# Mutating a minibinder against a bacterial chemoreceptor zinc-binding domain

The target was a bacterial chemoreceptor zinc-binding domain-containing protein.

Target sequence: MLHSEEIKNTIGAHGIWKQRLRRAIESGNGDFTVDKIKVDHQCDFGKWLHSLSSDEKNSPHWHNIQQLHAKFHIEAARLFELATQGKQQEALDAMLIGGDFARLSGQLTMAMVKWKSTIT

Starting binder: QLTPEERERYRRLYEAALAELPDNPAAVAYPEADGSVDVEFDDGDIAFAYFDEDDEIVIASDGELFQ

Backbone model:
Amino acid sequence: MLHSEEIKNTIGAHGIWKQRLRRAIESGNGDFTVDKIKVDHQCDFGKWLHSLSSDEKNSPHWHNIQQLHAKFHIEAARLFELATQGKQQEALDAMLIGGDFARLSGQLTMAMVKWKSTIT
Amino acid sequence: QLTPEERERYRRLYEAALAELPDNPAAVAYPEADGSVDVEFDDGDIAFAYFDEDDEIVIASDGELFQ
């Protein structure tokens, strides 16, 4: 049974994960690699999303969020790869409002809030 | 360019995140396109603040979400 508390915790996990990625790009420290970032089902958000029942996965909300989450991780991996190539400032600039990273992150958060609103 | 209402919503999120860790006053805040705020504190703690479906503020911190 899907609970709104699970969605709330998962939105929080997304927000914290993206801050940790930004910090890793800025400092060069952290437990990130391009290969780990690309695999969306290994982060806590992705593990939760793929742990849901078949009925929960039949939701159009689930399908939209799964696609947004996968696209977000692909973009995150692209930015981290830029940083590992010595293009740190280019990666940071691409994380600003107006870029795909910020857009996908925003779409994902909004889609999760919307899904939560339907579970009461 | 942000409207006065948008600036006030970001301010409320920022202040709520600071109130969650009141002994940690120096913070960097990053407004996001989705209307949320990322906060990094001097000790390296991080918080994520957003408005839920009822327009209530939700705070997440890294000590609660990543074990």

Every structure and binding effect described here was computed, and none was measured.

## Step 1

Mutating binder Pro31 to Ala and Phe48 to Ile lowered the design's rank. Pro31, on strand 1, had only grazed target Ile97, while Phe48, on strand 3, lay against target Ile11 and Gly15. Glycine leaves a bare patch on a helix that a flat ring may cover better than branched isoleucine. The variant could not be placed reliably, however, and either mutation could have been responsible. The starting design remained the parent.

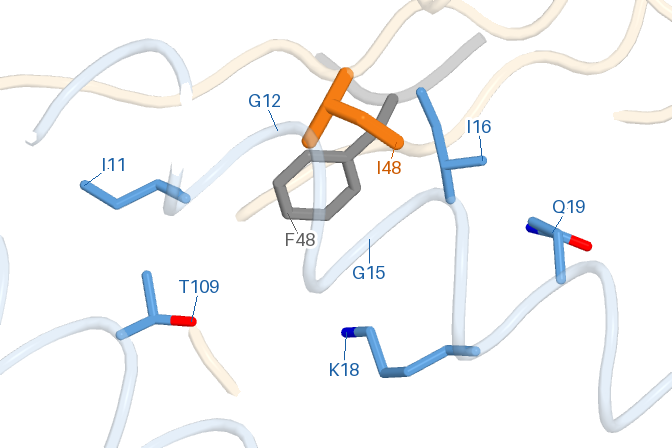
Phe48 to Ile near target Ile11 and Gly15, with the old side chain gray, the new one orange and target residues blue. Dashes in these pictures mark polar contacts in a single prediction; a bond that most other predictions lack is treated as absent in the text.

## Step 2

With Glu32 to Arg, the binder was predicted to bind more weakly. This strand 1 glutamate had formed salt bridges with target Lys18 and Arg22. Reversing its charge probably turned attraction into repulsion, and no dependable complex emerged. The mutation was dropped.

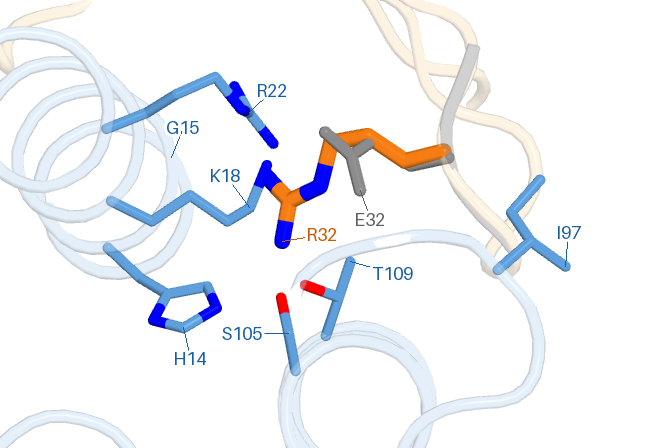
Glu32 to Arg, overlaid on the parent's pose, near target Lys18 and Arg22.

## Step 3

Ala33 to Glu together with Val58 to Asp ranked higher and became the parent. In its loop, Glu33 kept alanine's contact with target Ile97, reached target Arg103 and hydrogen-bonded to the backbone of target Gly98. On strand 4, Asp58 rested against target Lys8 as valine had. Both acids suited their basic neighbors, but their contributions could not be separated.

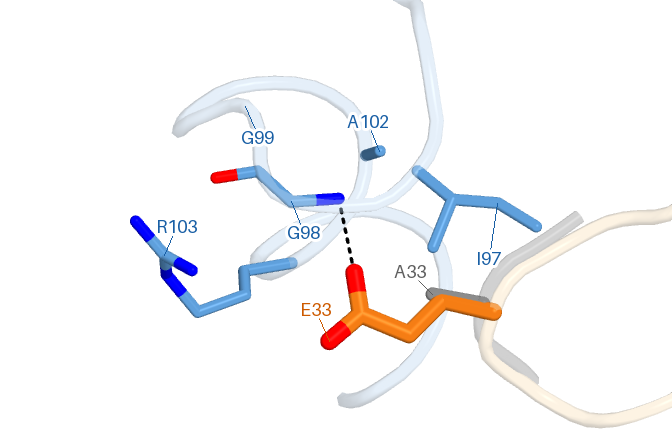
Ala33 to Glu beside target Ile97, Gly98 and Arg103.

## Step 4

Asp34 to Phe with Val39 to Thr ranked far lower and was discarded. Loop residue Asp34 had nestled against target Gly106, Thr109 and Met110, hydrogen-bonding to the threonine. A bulky ring cannot make that bond and may not have fitted. Val39, on strand 2, had no lasting target contact, though changing it could have affected the fold. The binding mode became uncertain.

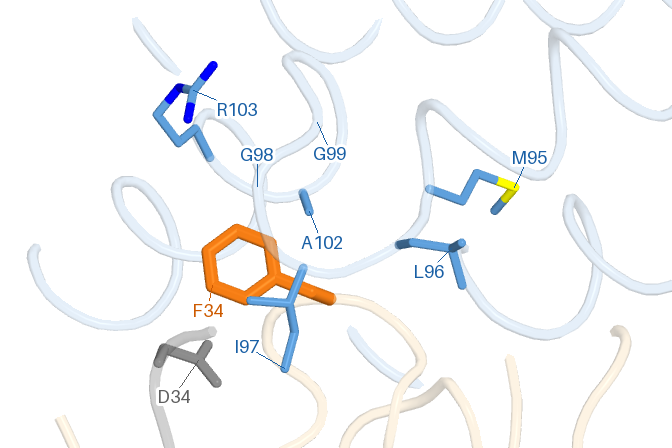
Asp34 to Phe, superimposed on the parent's pose, near target Ile97, Ala102 and Arg103.

## Step 5

Combining Asp45 to Asn, Phe48 to Tyr and Asp52 to Met, all on strand 3, gave much weaker predicted binding and no trustworthy placement. Asp45 had brushed target Arg23, and Asp52 target Val113 and Lys116, so the binder lost negative charge near basic residues. Tyrosine also added a hydroxyl to the ring over target Gly15. Any of these might have mattered, and none was kept.

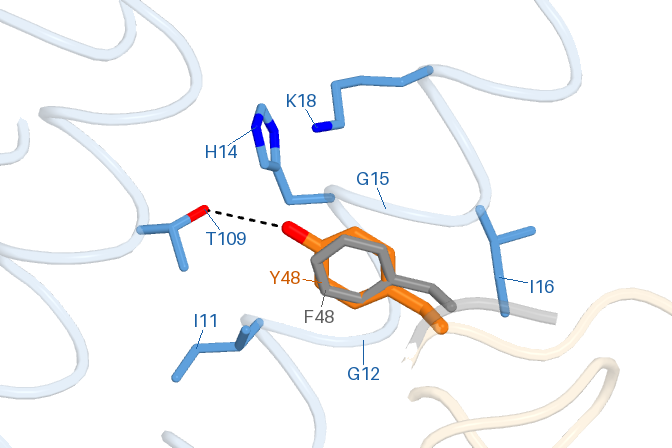
Phe48 to Tyr near target Ile11, Gly12 and Gly15.

## Step 6

Glu40 to Pro ranked far below the parent, which stayed in place. On strand 2, Glu40 had made a salt bridge with target Arg23, despite lying near the like charge of target Glu26. Proline removes that acid and lacks the backbone NH used in strand pairing, so both interface and sheet may have suffered. The variant had no convincing docked position.

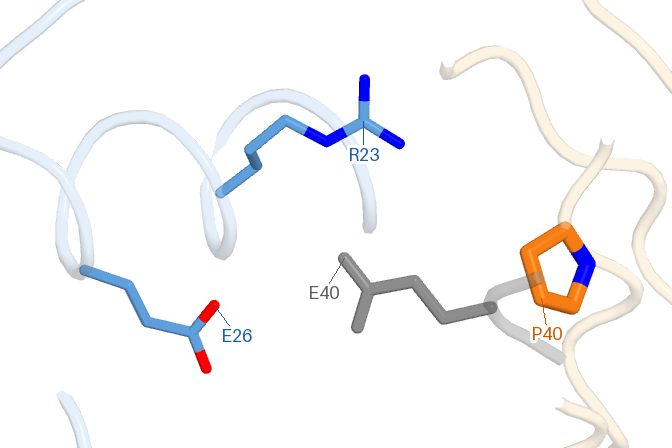
Glu40 to Pro, laid over the parent's pose, with target Arg23 and Glu26.

## Step 7

Predicted binding weakened sharply with Val39 to Arg and Asp62 to Thr, and both were rejected. Threonine could not replace loop residue Asp62's salt bridge to target Arg20. Val39 had no consistent target contact, but valine favors strands, and a long charged replacement might have unsettled the binder. Without a reliable complex, the cause stayed open.

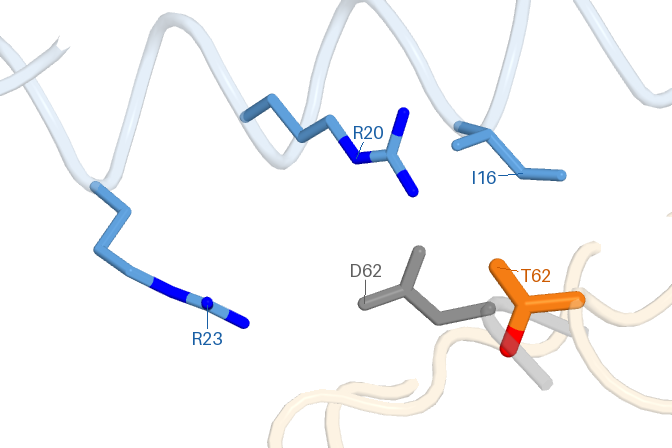
Asp62 to Thr near target Ile16, Arg20 and Arg23.

## Step 8

Asp58 to Gln ranked higher and was carried forward. Aspartate had lain against target Lys8, whereas glutamine only grazed it, so the contacts did not explain the gain. Glutamine is generally more comfortable in a strand than aspartate, which may have helped. A negative charge seemed unnecessary here.

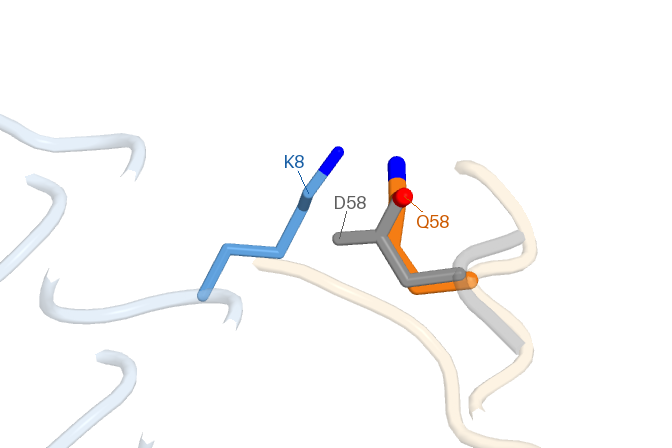
Asp58 to Gln beside target Lys8.

## Step 9

Glu40 to Pro, now applied to the new parent, again ranked far lower and was dropped. Here Glu40 had a hydrogen bond to target Gln19 as well as its salt bridge with target Arg23. Proline could supply neither and probably disturbed strand 2. The binder's placement was again unresolved.

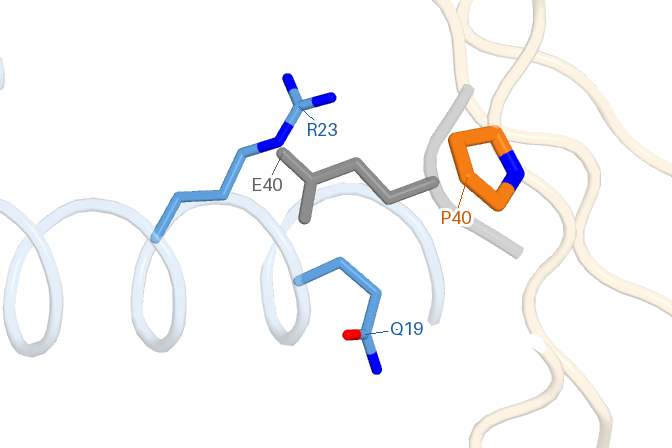
Glu40 to Pro with target Gln19 and Arg23.

## Step 10

A variant carrying Glu33 to Asn, Asp45 to Asn and Glu64 to Val was predicted to bind much more weakly and was set aside. Asn33 preserved the contacts with target Ile97, Gly98 and Ala102, Asn45 still skimmed target Arg23, and loop position 64 stayed clear of the target.

Elsewhere, binder Tyr30 and Glu40 lost their hold on target Gln19, and Phe48 left target Ile11, although the backbone of binder Ala47 gained a hydrogen bond to that glutamine. These shifts, or the reduced negative charge, may have contributed.

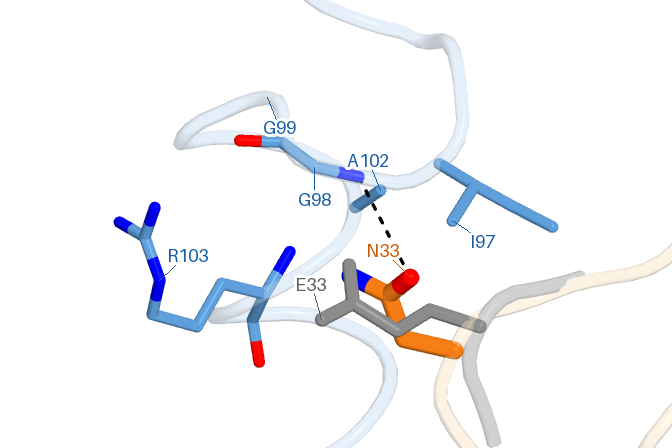
Glu33 to Asn near target Ile97, Gly98 and Ala102.

## Step 11

Asn24 to Leu ranked lower, leaving the parent unchanged. Neither side chain at this loop position engaged the target consistently, yet binder Glu33 lost its hydrogen bond to the backbone of target Gly98. Asparagine often stabilizes turns, so an indirect effect on the binder's shape was plausible.

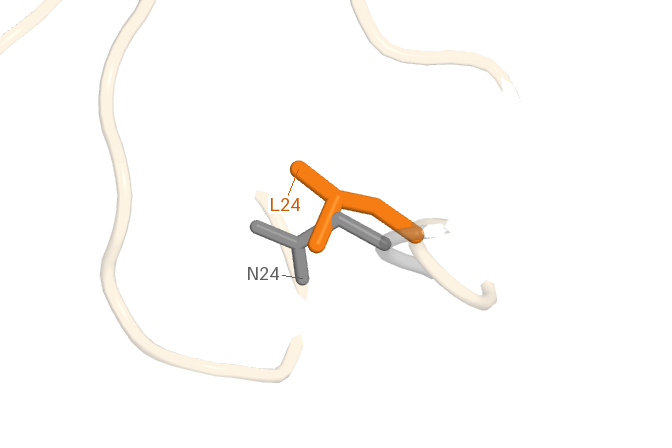
Asn24 to Leu, with no target residue close enough to be drawn.

## Step 12

The rank fell steeply with Ile46 to Leu and Tyr50 to Arg, so neither was retained. On strand 3, Ile46 had fitted against target Ile16, Gln19, Arg20 and Arg23, and Tyr50 had covered target Ile11 and Val113. Leucine branches differently, while arginine brought charge to a hydrophobic patch. Either could explain why no credible complex was obtained.

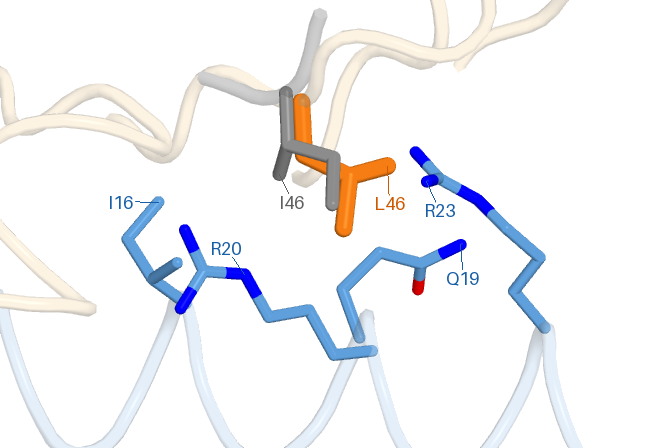
Ile46 to Leu, overlaid on the parent's pose, among target Ile16, Gln19, Arg20 and Arg23.

## Step 13

Phe48 to His, Gln58 to Glu and Leu65 to Glu together ranked far lower and were abandoned. Gln58 and loop residue Leu65 had made only glancing contact with target Lys8 and Arg20, respectively. Phe48 had sat firmly on target Ile11 and Gly15, making the smaller, more polar histidine a reasonable suspect, although the uncertain docking left this unproven.

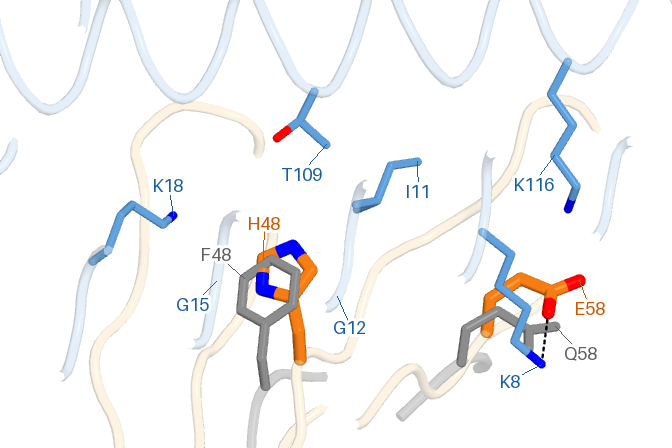
Phe48 to His and Gln58 to Glu near target Lys8, Ile11 and Gly15.

## Step 14

Glu64 to Lys, Leu65 to Tyr and Gln67 to Asp, all in the C-terminal loop, greatly weakened predicted binding. None of the new side chains held a target contact, and Leu65's light touch on target Arg20 disappeared. Farther away, binder Tyr30 lost contact with target Gln19 and its hydrogen bond to target Glu26, while binder Glu33 lost its bond to target Gly98. The effect appeared mostly indirect, and the parent stood.

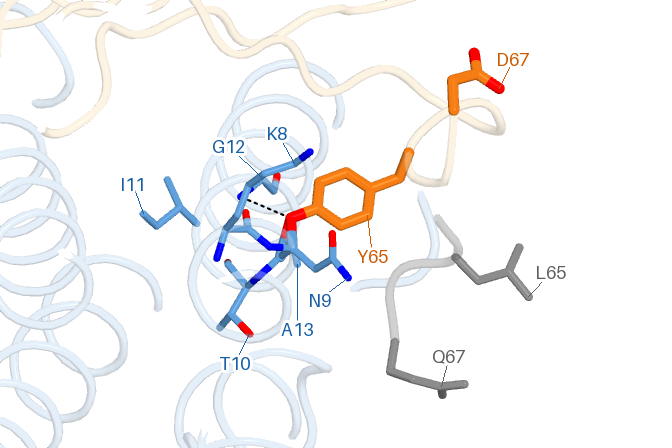
Leu65 to Tyr and Gln67 to Asp, with the parent laid onto the new pose, near target Lys8, Asn9 and Gly12.

## Step 15

Pro31 to Ala alone ranked about level with the parent and was not adopted. Alanine grazed target Ile97 as proline had. Binder Phe48 gained contact with target Gly12, while binder Glu33 lost contact with target Ile97. This tolerance pointed to Phe48 to Ile as the likelier problem in step 1, though the parent had since changed.

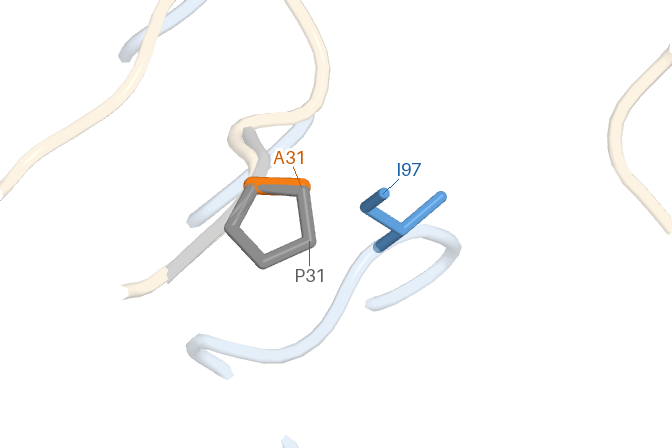
Pro31 to Ala beside target Ile97.

## Step 16

With Asp38 to Ala, Phe48 to Ile and Leu65 to Met, the design ranked far lower and was discarded. Asp38, on strand 2, had formed salt bridges with target Lys18 and Arg22 and leaned on target Gln19. Alanine offered no polar group in return, and isoleucine removed the ring from target Ile11 and Gly15. Leu65's contact with target Arg20 had been marginal. No well-defined complex was available to distinguish these effects.

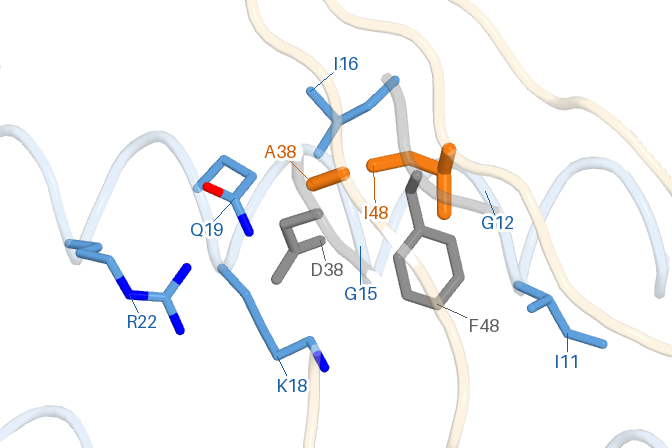
Phe48 to Ile and Asp38 to Ala near target Ile11, Gly15, Lys18 and Arg22.

## Step 17

Tyr50 to Met, Leu65 to Tyr and Phe66 to Trp produced a design predicted to bind far more weakly, and it was not kept. Flexible methionine replaced the ring against target Ile11 and Val113. The other mutations enlarged loop residues that had little or no target contact. Lost packing or a disturbed tail could account for the unreliable placement.

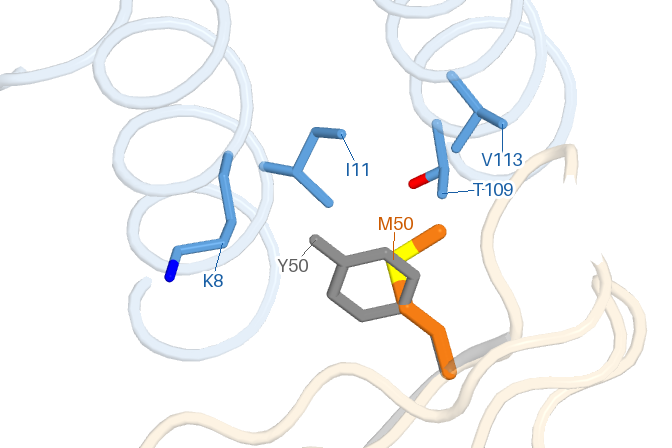
Tyr50 to Met, superimposed on the parent's pose, near target Ile11 and Val113.

## Step 18

Glu33 to Gln, Asp38 to Asn and Glu64 to Lys ranked higher as a set and became the parent. Gln33 kept the hydrogen bond to target Gly98's backbone and the contact with target Ala102, trading target Ile97 for Arg103. Asn38 gave up the salt bridges to target Lys18 and Arg22, but stayed against target Gln19 and hydrogen-bonded to the backbone of target Gly15. Lys64 remained off the interface.

Binder Glu40 no longer sat near the repelling charge of target Glu26, although binder Tyr30 lost its bond to that residue and binder Ile46 left target Arg20. No single mutation could be credited, but neutral amides were evidently acceptable at positions 33 and 38.

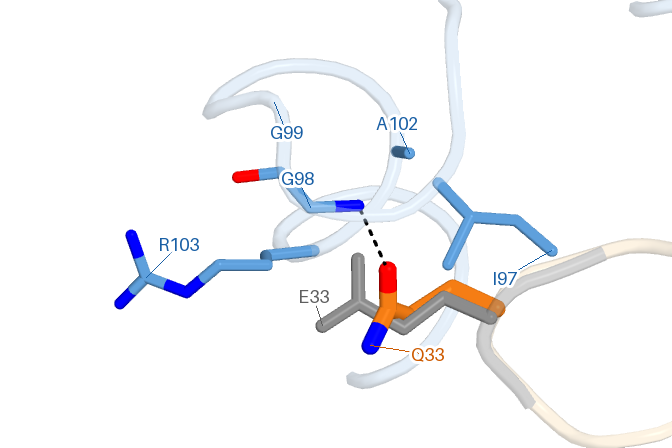
Glu33 to Gln near target Gly98, Ala102 and Arg103.

## Step 19

Phe48 to Tyr, Gln58 to Leu and Ala60 to Leu ranked far lower, with no secure placement, and were rejected. In this parent, Gln58 hydrogen-bonded to target Lys8, which leucine cannot do. Phe48 covered target Ile11, Gly12 and Gly15, and Ala60, on strand 4, also sat against that Gly12. Extra bulk may have prevented such a close approach.

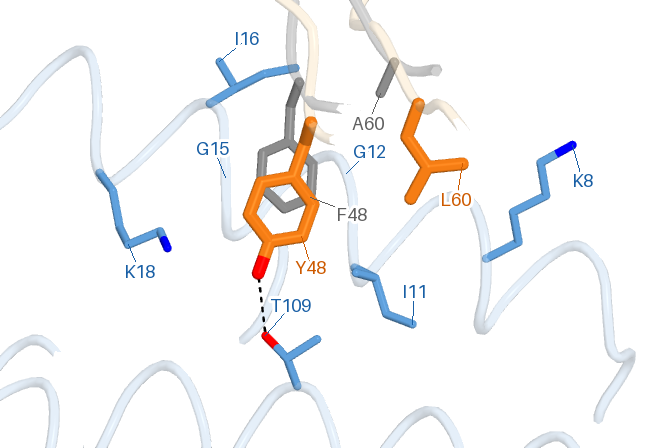
Phe48 to Tyr and Ala60 to Leu near target Ile11, Gly12 and Gly15.

## The final design

The step 18 design was the best overall, ranking far above the start with a confidently predicted interface. Its net mutations were Ala33 to Gln, Asp38 to Asn, Val58 to Gln and Glu64 to Lys.

Final binder: QLTPEERERYRRLYEAALAELPDNPAAVAYPEQDGSVNVEFDDGDIAFAYFDEDDEIQIASDGKLFQ

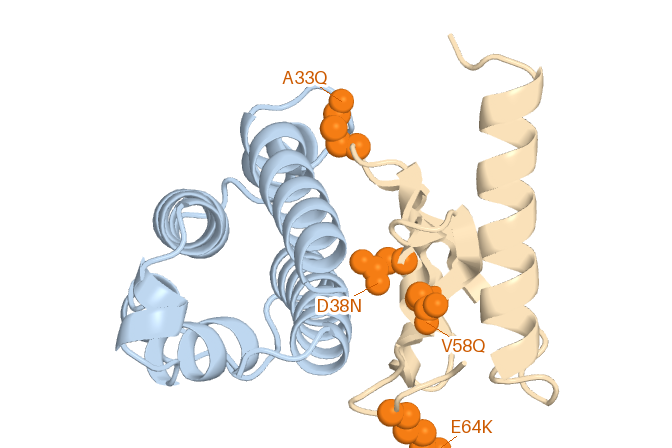
The final complex, with the target pale blue, the binder pale orange and side chains that differ from the start shown as orange spheres.

## What this target wants from a binder

The predictions favored a sheet lying close against the target helix bearing Ile11, Gly12, Gly15 and Ile16. The binder covered it with branched Ile46, aromatic Phe48 and Tyr50, and small Ala60. Every variant that altered these ranked lower, although each carried other mutations too.

Around that patch, the predictions favored acids facing basic residues: binder Glu32 with target Lys18 and Arg22, Glu40 with target Arg23, Asp62 with target Arg20, and Glu53, never varied, with target Lys116. Only positions 32 and 40 were tested alone. Small, polar Asp34 bonded to target Thr109, and Tyr30 lay against target Gln19 and Arg22.

Neutral amides were favored elsewhere, with binder Gln33 and Asn38 bonding to the target backbone at Gly98 and Gly15, and Gln58 to target Lys8. Only glutamine over aspartate at position 58 was an isolated gain.

The predictions argued against positive charge at binder position 32, proline at 40 and, less certainly, bulk at 34 or 60. They also favored leaving Asn24 and probably Val39 alone, since residues that make no target contact may still shape the surface that does.